# A Nanobody Against an Acyl Carrier Protein Homolog: Reading an Interface Swap by Swap

The target was the acyl carrier protein homolog of *Mycoplasmopsis pulmonis*; proteins of this family carry growing fatty-acid chains. The binder was a nanobody, numbered sequentially along the chain shown rather than by an antibody scheme. The effects described here are likely, but they are unverified predictions from a structural model: structures and outcomes alike were computed, not measured.

Target sequence: MAIKEWIITQLSKLTKNKITEESLFSEIGIDSLDLVEHVSDLEQHFDIEISDEELLNIKKVNDIIVLIEQKSK

Starting binder sequence: QVQLQESGGGLVQAGGSLRLSCAASGGTFNFLAIGWFRQAPGKEREFVAASILGSDSTYYADSVRGRFTISRDNAKNTVYLEMNSLKPEDTAVYYCAAGIPRSRRYPSDIRVHFWGQGTQVTVSS

Here is the predicted structure of the unmutated complex.
Amino acid sequence: MAIKEWIITQLSKLTKNKITEESLFSEIGIDSLDLVEHVSDLEQHFDIEISDEELLNIKKVNDIIVLIEQKSK
Amino acid sequence: QVQLQESGGGLVQAGGSLRLSCAASGGTFNFLAIGWFRQAPGKEREFVAASILGSDSTYYADSVRGRFTISRDNAKNTVYLEMNSLKPEDTAVYYCAAGIPRSRRYPSDIRVHFWGQGTQVTVSS
């Protein structure tokens, strides 16, 4: 399954709002604490490490997808 | 390069009210806990209140619960602390802080990445 499909599936479990790659985290009703708690699951699934600085720069769903693609080469 | 700028501090009589503002620039708040800490002379910096981005969740220290209200205006990238029923014990330098929340059990446990310069609040009897 593609990275985009997996990420949208996981995020859709955390909110009733529709999630696309263009969705803004400020608008989709996902608590930042829920997101932070799931970061280790994401890191294990893709075998990557995400820093706090990288997390702080994420604004929309596509930013996570791009970050994972960059780290999974 | 998140930068935090506090304002609104000053001298107020006991029982009075004051509103602090913290304007944020240079970053994103999508994964942030943003809030307020304070430090009285000779004491350690202590948690006051926090807002968790992405939900309506707000958290308060027991000493201010029911008297202080944290809110924010995302259009202005500004967080507010409404302080009511002020006591001399509330006298401190108040710091805006932004970071990543660590725990639902201990919402005051924020990994703070950015601090403001602080604003003095003095409550006279």

In the starting model, all three binder loops met the target. In CDR1, Asn30 and Phe31 lay against target residues including Phe25 and Ile58. In CDR2, Leu53 hydrogen-bonded to target Ser32 through its backbone, and Ser55 met target Asp31. In CDR3, Arg104 formed salt bridges with target Asp34 and Glu37, and Arg111 formed one with target Asp52. Each candidate below carried one or more swaps made on the incumbent, the best design so far, which at first was this one.

1. The complex between the target and the Leu53Pro, Pro101Gly variant was predicted to be less tightly bound than the incumbent's, so the starting design stayed. Leu53 in CDR2 had made two backbone hydrogen bonds to target Ser32, and Pro101 in CDR3 had packed against target Leu33. The model could not place either replacement with confidence. One possible reason is that glycine, having no side chain, gave up the contact with Leu33; the share of each swap is unknown.

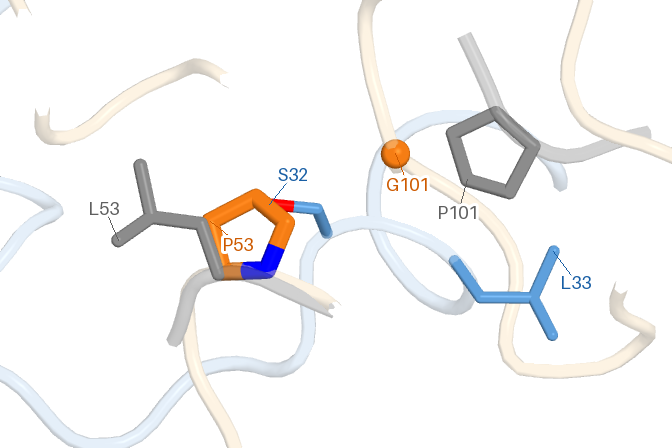
Close-up of Leu53Pro and Pro101Gly laid onto the earlier design's pose, with the old side chains gray, the new ones orange, and target residues Ser32 and Leu33 blue. These views use one predicted model apiece and draw its polar contacts as dashes; the description keeps to bonds found in a majority of the models.

2. Asn30Thr, Phe31Ile and Arg104Asp / the target: predicted unfavorable, and the incumbent was kept. In CDR1, Asn30 had hydrogen-bonded to Ser32, Ile58 and Lys59 of the target, while Phe31 had packed among Phe25, Leu35, Leu55 and Ile58. In CDR3, Arg104 had paired with the target's Asp34 and Glu37. No reliable placement emerged for the new residues. Arg104Asp probably hurt, since it set a negative charge near two others, but the three swaps were not separated.

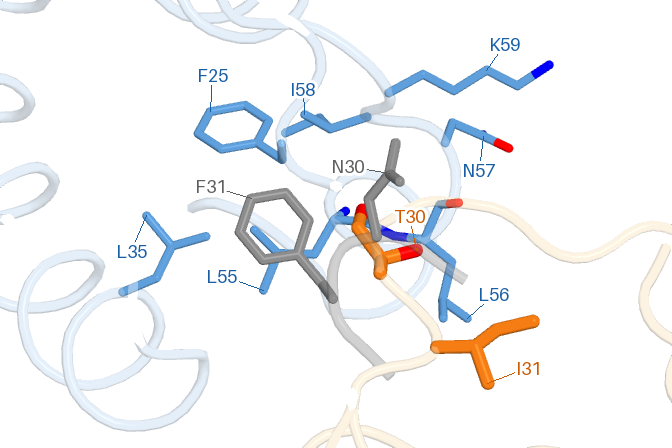
Close-up of Asn30Thr and Phe31Ile near target residues Phe25, Leu35, Leu55, Leu56, Asn57, Ile58 and Lys59.

3. Swapped into the incumbent, the Asn30Ile and Gly54Asn changes were predicted to leave binding to the target about the same, and they were not carried forward. Ile30 kept its packing on target Phe25 but lost Asn30's hydrogen bonds and its contacts with Ile58 and Lys59. In CDR2, position 54 went from grazing the target around Asp31 and Ser32 to grazing it slightly more widely. Perhaps the lost hydrogen bonds had contributed little; the contacts do not settle it.

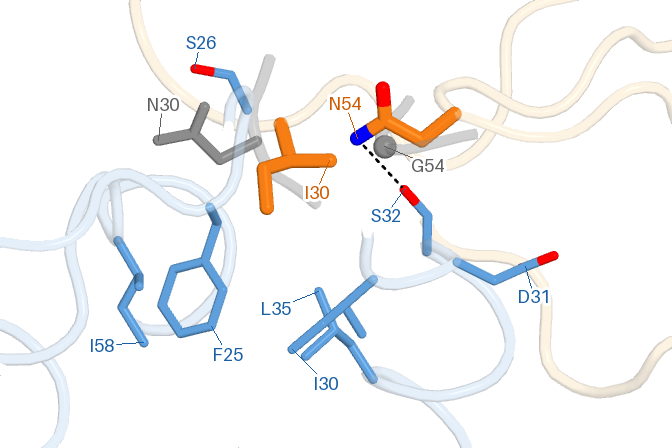
Close-up of Asn30Ile and Gly54Asn near target residues Phe25, Ser26, Ile30, Asp31, Ser32, Leu35 and Ile58.

4. The complex between the target and the Leu53Trp, Arg111Ser variant was predicted to be more tightly bound than the incumbent's, and this candidate became the new incumbent. Trp53 kept both backbone hydrogen bonds to target Ser32. Ser111, in CDR3, gave up the salt bridge with target Asp52 and only grazed that residue. Elsewhere, Phe31 gained packing on target Val39, and Ile52 on target Asp31. The contacts do not clearly explain why losing a salt bridge went with a better result.

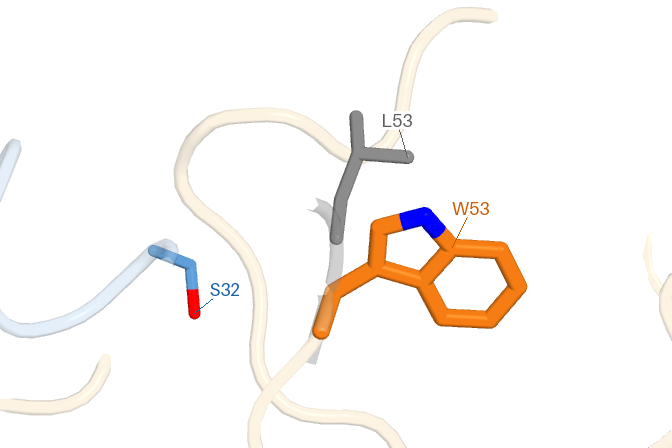
Close-up of Leu53Trp beside target residue Ser32.

5. Phe31Arg and Ser111Lys / the target: predicted strongly unfavorable, and the incumbent stayed. Phe31 had by now settled among the greasy target residues Leu35, Val36, Val39, Leu55 and Ile58, while Ser111 lay lightly near Asp52. Neither new side chain received a trustworthy position. A likely factor is that arginine's charge suited that oily setting poorly, though Ser111Lys changed at the same time.

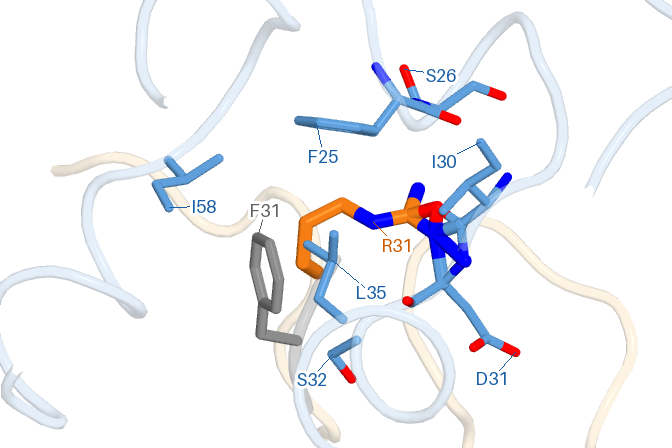
Close-up of Phe31Arg near target residues Phe25, Ser26, Ile30, Asp31, Ser32, Leu35 and Ile58.

6. Swapped into the incumbent, the Trp53Leu, Gly54Trp and Tyr59Leu changes, all in CDR2, were predicted to boost binding to the target, and all three were carried forward. Leu53 kept one backbone hydrogen bond to target Ser32 and lost the other. Trp54 packed across Phe25, Ser26, Asp31, Ser32 and Leu35 of the target, where Gly54 had only brushed Asp31. Leu59 made slight contact with target Leu33. The whole binder also shifted. Trp54's large aromatic surface probably helped, but no candidate isolated it.

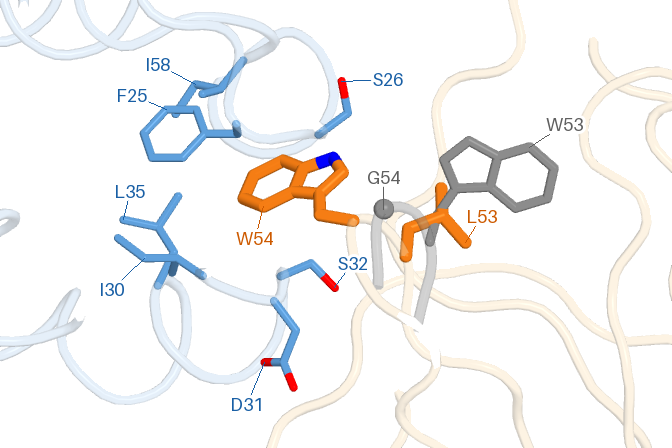
Close-up of Gly54Trp and Trp53Leu, with the old binder laid onto the new pose, near target residues Phe25, Ser26, Ile30, Asp31, Ser32, Leu35 and Ile58.

7. The complex between the target and the Leu53Tyr, Arg102Asn variant was predicted to be far less tightly bound than the incumbent's, which therefore stayed. Leu53 had hydrogen-bonded backbone to backbone with target Ser32, and Arg102 in CDR3 had held a salt bridge with target Asp52. The model settled on no dependable position for Tyr53 or Asn102. Neutral asparagine cannot replace a salt bridge, which may account for part of the loss.

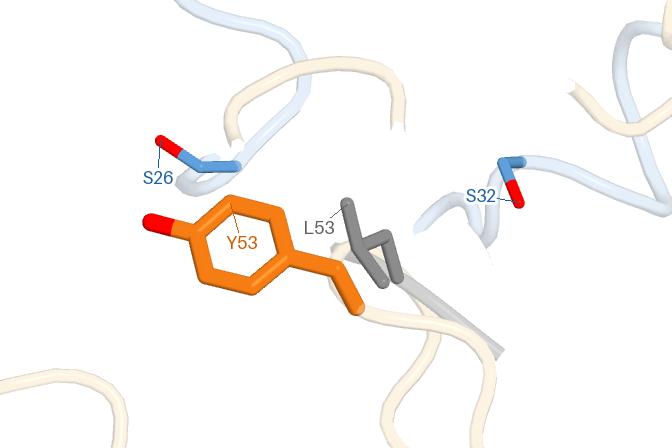
Close-up of Leu53Tyr laid onto the earlier design's pose, near target residues Ser26 and Ser32.

8. Phe29Gly and Phe31Tyr / the target: predicted favorable, and both CDR1 swaps entered the new incumbent. Phe29 had only brushed target Lys59; Gly29 made a backbone hydrogen bond to it. Since the pose shift, Phe31 had merely grazed target Leu56, and Tyr31 did the same. Ile52 gained packing on target Ser32, while Arg104 lost a backbone hydrogen bond to target Glu37. Trimming a little-used side chain at position 29 may have cost little, but the two swaps came together.

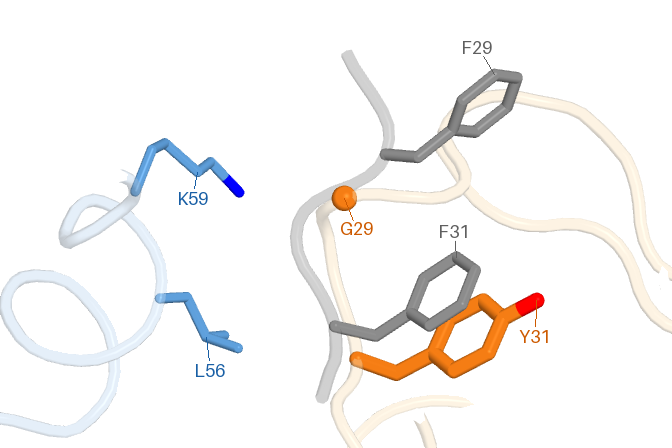
Close-up of Phe29Gly and Phe31Tyr near target residues Leu56 and Lys59.

9. Swapped into the incumbent, the Tyr31Gly and Ser57Val changes were predicted to impair binding to the target, and neither was kept. Ser57 in CDR2 had hydrogen-bonded to target Asp31; Val57 only touched it lightly. Position 31 still grazed target Leu56. Gly29's hydrogen bond to target Lys59 also disappeared. Valine's nonpolar side chain cannot hydrogen-bond to Asp31, a plausible part of the loss.

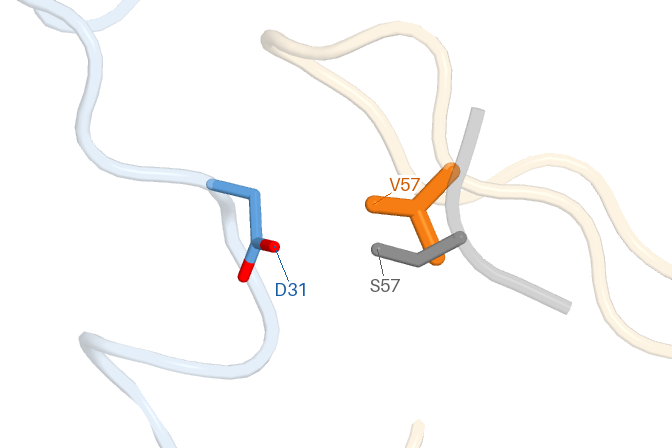
Close-up of Ser57Val beside target residue Asp31.

10. The complex between the target and the Tyr31Phe, Trp54Gly, Ser111Arg variant was predicted to be far less tightly bound than the incumbent's, and the incumbent held. Trp54 had covered Phe25, Ser26, Asp31, Ser32 and Leu35 of the target, whereas Tyr31 and Ser111 had made only slight contacts, with Leu56 and Asp52. The replacements had no well-defined placement. Removing the broad aromatic side chain at 54 was probably costly, though three swaps changed at once.

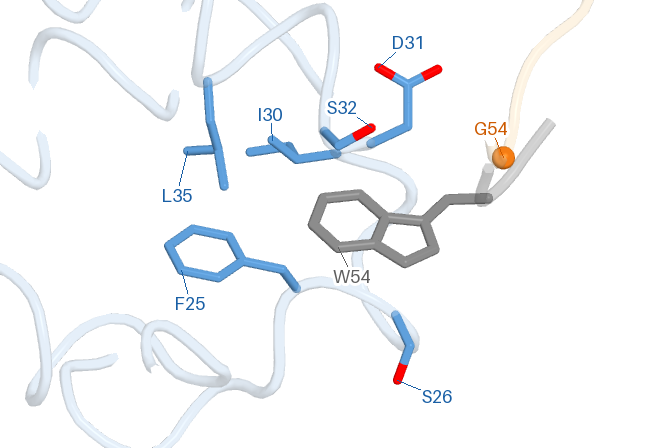
Close-up of Trp54Gly near target residues Phe25, Ser26, Ile30, Asp31, Ser32 and Leu35.

11. Pro101Phe and Ser103Glu / the target: predicted strongly unfavorable, leaving the incumbent in place. Pro101 had packed on target Leu33, and Ser103 had lightly touched the same residue. Neither replacement could be located with assurance. Glutamate brought a negative charge to a neighborhood that includes target Asp34 and Glu37, so repulsion may have contributed; phenylalanine's larger size may have too.

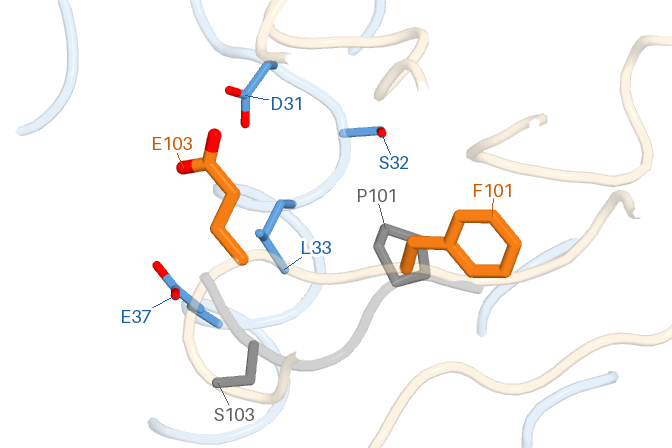
Close-up of Pro101Phe and Ser103Glu laid onto the earlier design's pose, near target residues Asp31, Ser32, Leu33 and Glu37.

12. Swapped into the incumbent, the Arg104Leu and Ser111Arg changes were predicted to impair binding to the target severely, and they were dropped. Arg104 had formed salt bridges with Asp31 and Asp34 of the target and packed on Leu33. Ser111 had only grazed Asp52. The model was unsure where the new side chains belonged. Uncharged leucine cannot pair with the two aspartates, a likely contributor.

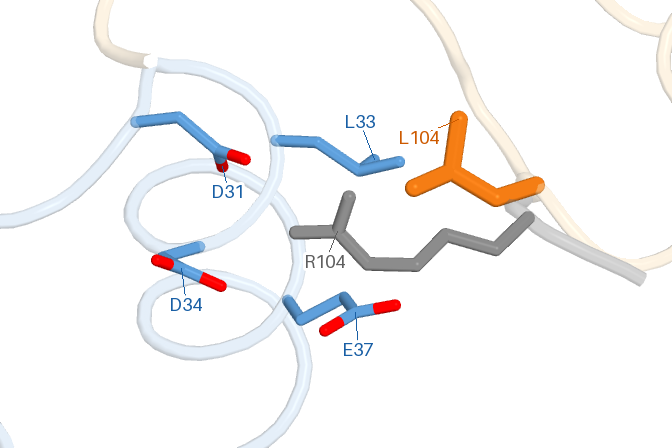
Close-up of Arg104Leu laid onto the earlier design's pose, near target residues Asp31, Leu33, Asp34 and Glu37.

13. The complex between the target and the Leu53Asn, Trp54Arg, Arg104Asn variant was predicted to be far less tightly bound than the incumbent's, so nothing carried forward. The swaps touched Leu53's backbone hydrogen bonds to target Ser32, Trp54's broad packing, and Arg104's salt bridges with target Asp31 and Asp34. None of the new contacts could be read reliably. Asparagine's lack of charge at 104 probably mattered, but the individual effects cannot be separated.

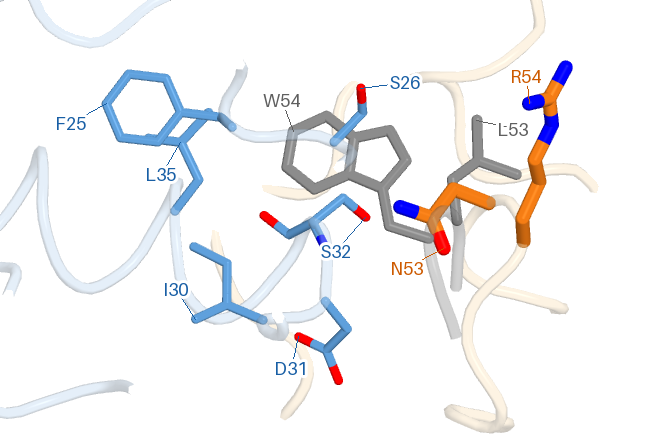
Close-up of Trp54Arg and Leu53Asn laid onto the earlier design's pose, near target residues Phe25, Ser26, Ile30, Asp31, Ser32 and Leu35.

14. Leu53Trp and Tyr106Asn / the target: predicted unfavorable, and the incumbent was retained. Trp53 kept the backbone-to-backbone hydrogen bond with target Ser32 but lost the second one made by Leu53. Position 106 in CDR3 had no steady target contact before or after. Arg104 gained a backbone hydrogen bond to target Glu37. The lost hydrogen bond may have contributed, though the contacts offer no full explanation.

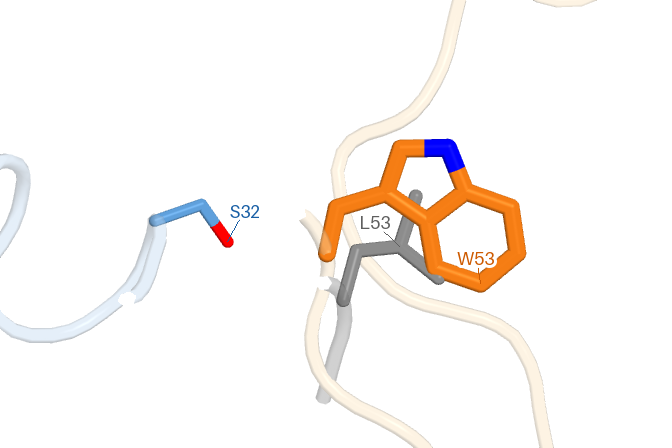
Close-up of Leu53Trp beside target residue Ser32, in the later design.

15. Swapped into the incumbent, the Trp54Leu and Ser57Arg changes were predicted to impair binding to the target severely, and the incumbent survived. Leu54 packed only on target Asp31, losing Trp54's contacts with Phe25, Ser26, Ser32 and Leu35. Arg57 formed salt bridges with target Asp31 and Asp34, yet Arg104 lost its own with Asp31. Leucine's smaller surface may have cost more than the new charge pairs returned.

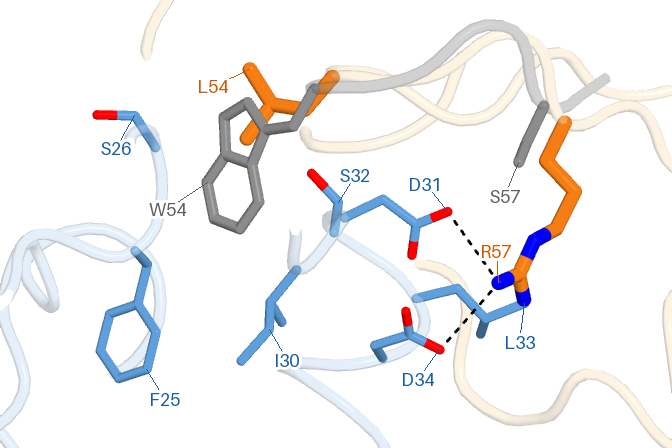
Close-up of Trp54Leu and Ser57Arg near target residues Phe25, Ser26, Ile30, Asp31, Ser32, Leu33 and Asp34.

16. The complex between the target and the Tyr31Phe, Trp54Leu, Ser57Lys variant was predicted to be far less tightly bound than the incumbent's, which was left unchanged. Trp54 had packed broadly, Ser57 had hydrogen-bonded to target Asp31, and Tyr31 had barely met Leu56. The model yielded no clear contacts for the replacements. The smaller side chain at 54 is again a plausible factor, but not an isolated one.

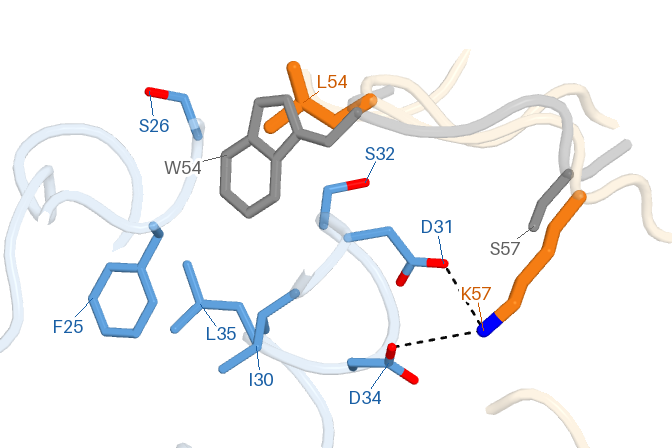
Close-up of Trp54Leu and Ser57Lys near target residues Phe25, Ser26, Ile30, Asp31, Ser32, Asp34 and Leu35.

The best design overall was therefore the candidate from paragraph 8, predicted to bind far more tightly than the start. It differed from the starting design by Phe29Gly, Phe31Tyr, Gly54Trp, Tyr59Leu and Arg111Ser, with leucine restored at 53.

Final binder sequence: QVQLQESGGGLVQAGGSLRLSCAASGGTGNYLAIGWFRQAPGKEREFVAASILWSDSTLYADSVRGRFTISRDNAKNTVYLEMNSLKPEDTAVYYCAAGIPRSRRYPSDISVHFWGQGTQVTVSS

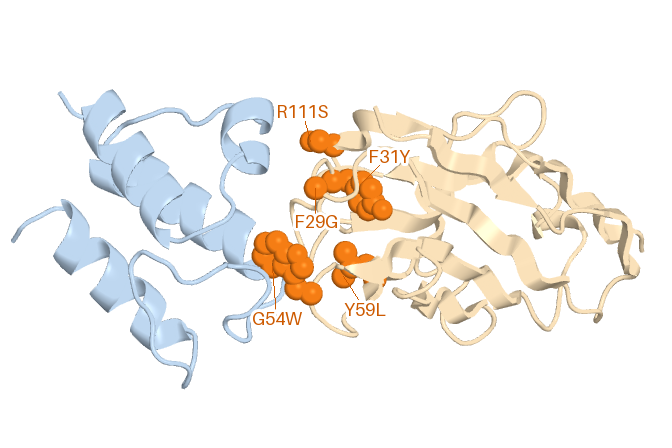
The whole final complex, with the target pale blue, the binder pale orange, and the side chains that differ from the start shown as orange spheres.

**What this target wants from a binder.** The predictions favor a large aromatic side chain at binder position 54, lying across target Phe25, Ser26, Asp31, Ser32 and Leu35. Tryptophan arrived in an improved candidate, and every candidate that replaced it with glycine, arginine or leucine fared far worse, always alongside other swaps.

They also favor positive charge in CDR3 facing the target's acids: Arg104 toward Asp31 and Asp34, and Arg102 toward Asp52. Aspartate, leucine and asparagine at 104, and asparagine at 102, all appeared in losing candidates. Positive charge was not welcome everywhere, however. Serine at 111 came in with a gain, and candidates restoring a basic residue there did much worse, though never through that swap alone.

At 57, small, polar serine suited Asp31; valine, arginine and lysine all came with losses. At 53, leucine with its backbone hydrogen bonds to Ser32 looks safest, since tryptophan accompanied one gain and one loss, and proline, tyrosine and asparagine only losses. Proline at 101, packed on Leu33, also seems worth keeping. Position 31 depended on the pose: tyrosine was part of the final gain, while isoleucine, arginine, glycine and a return to phenylalanine all came with losses.

The predictions advise against adding acids to CDR3 near Asp34 and Glu37, shrinking the side chain at 54, or counting on a new salt bridge to repay lost packing. Because most swaps were tried together, these are leanings to test one at a time, not settled rules.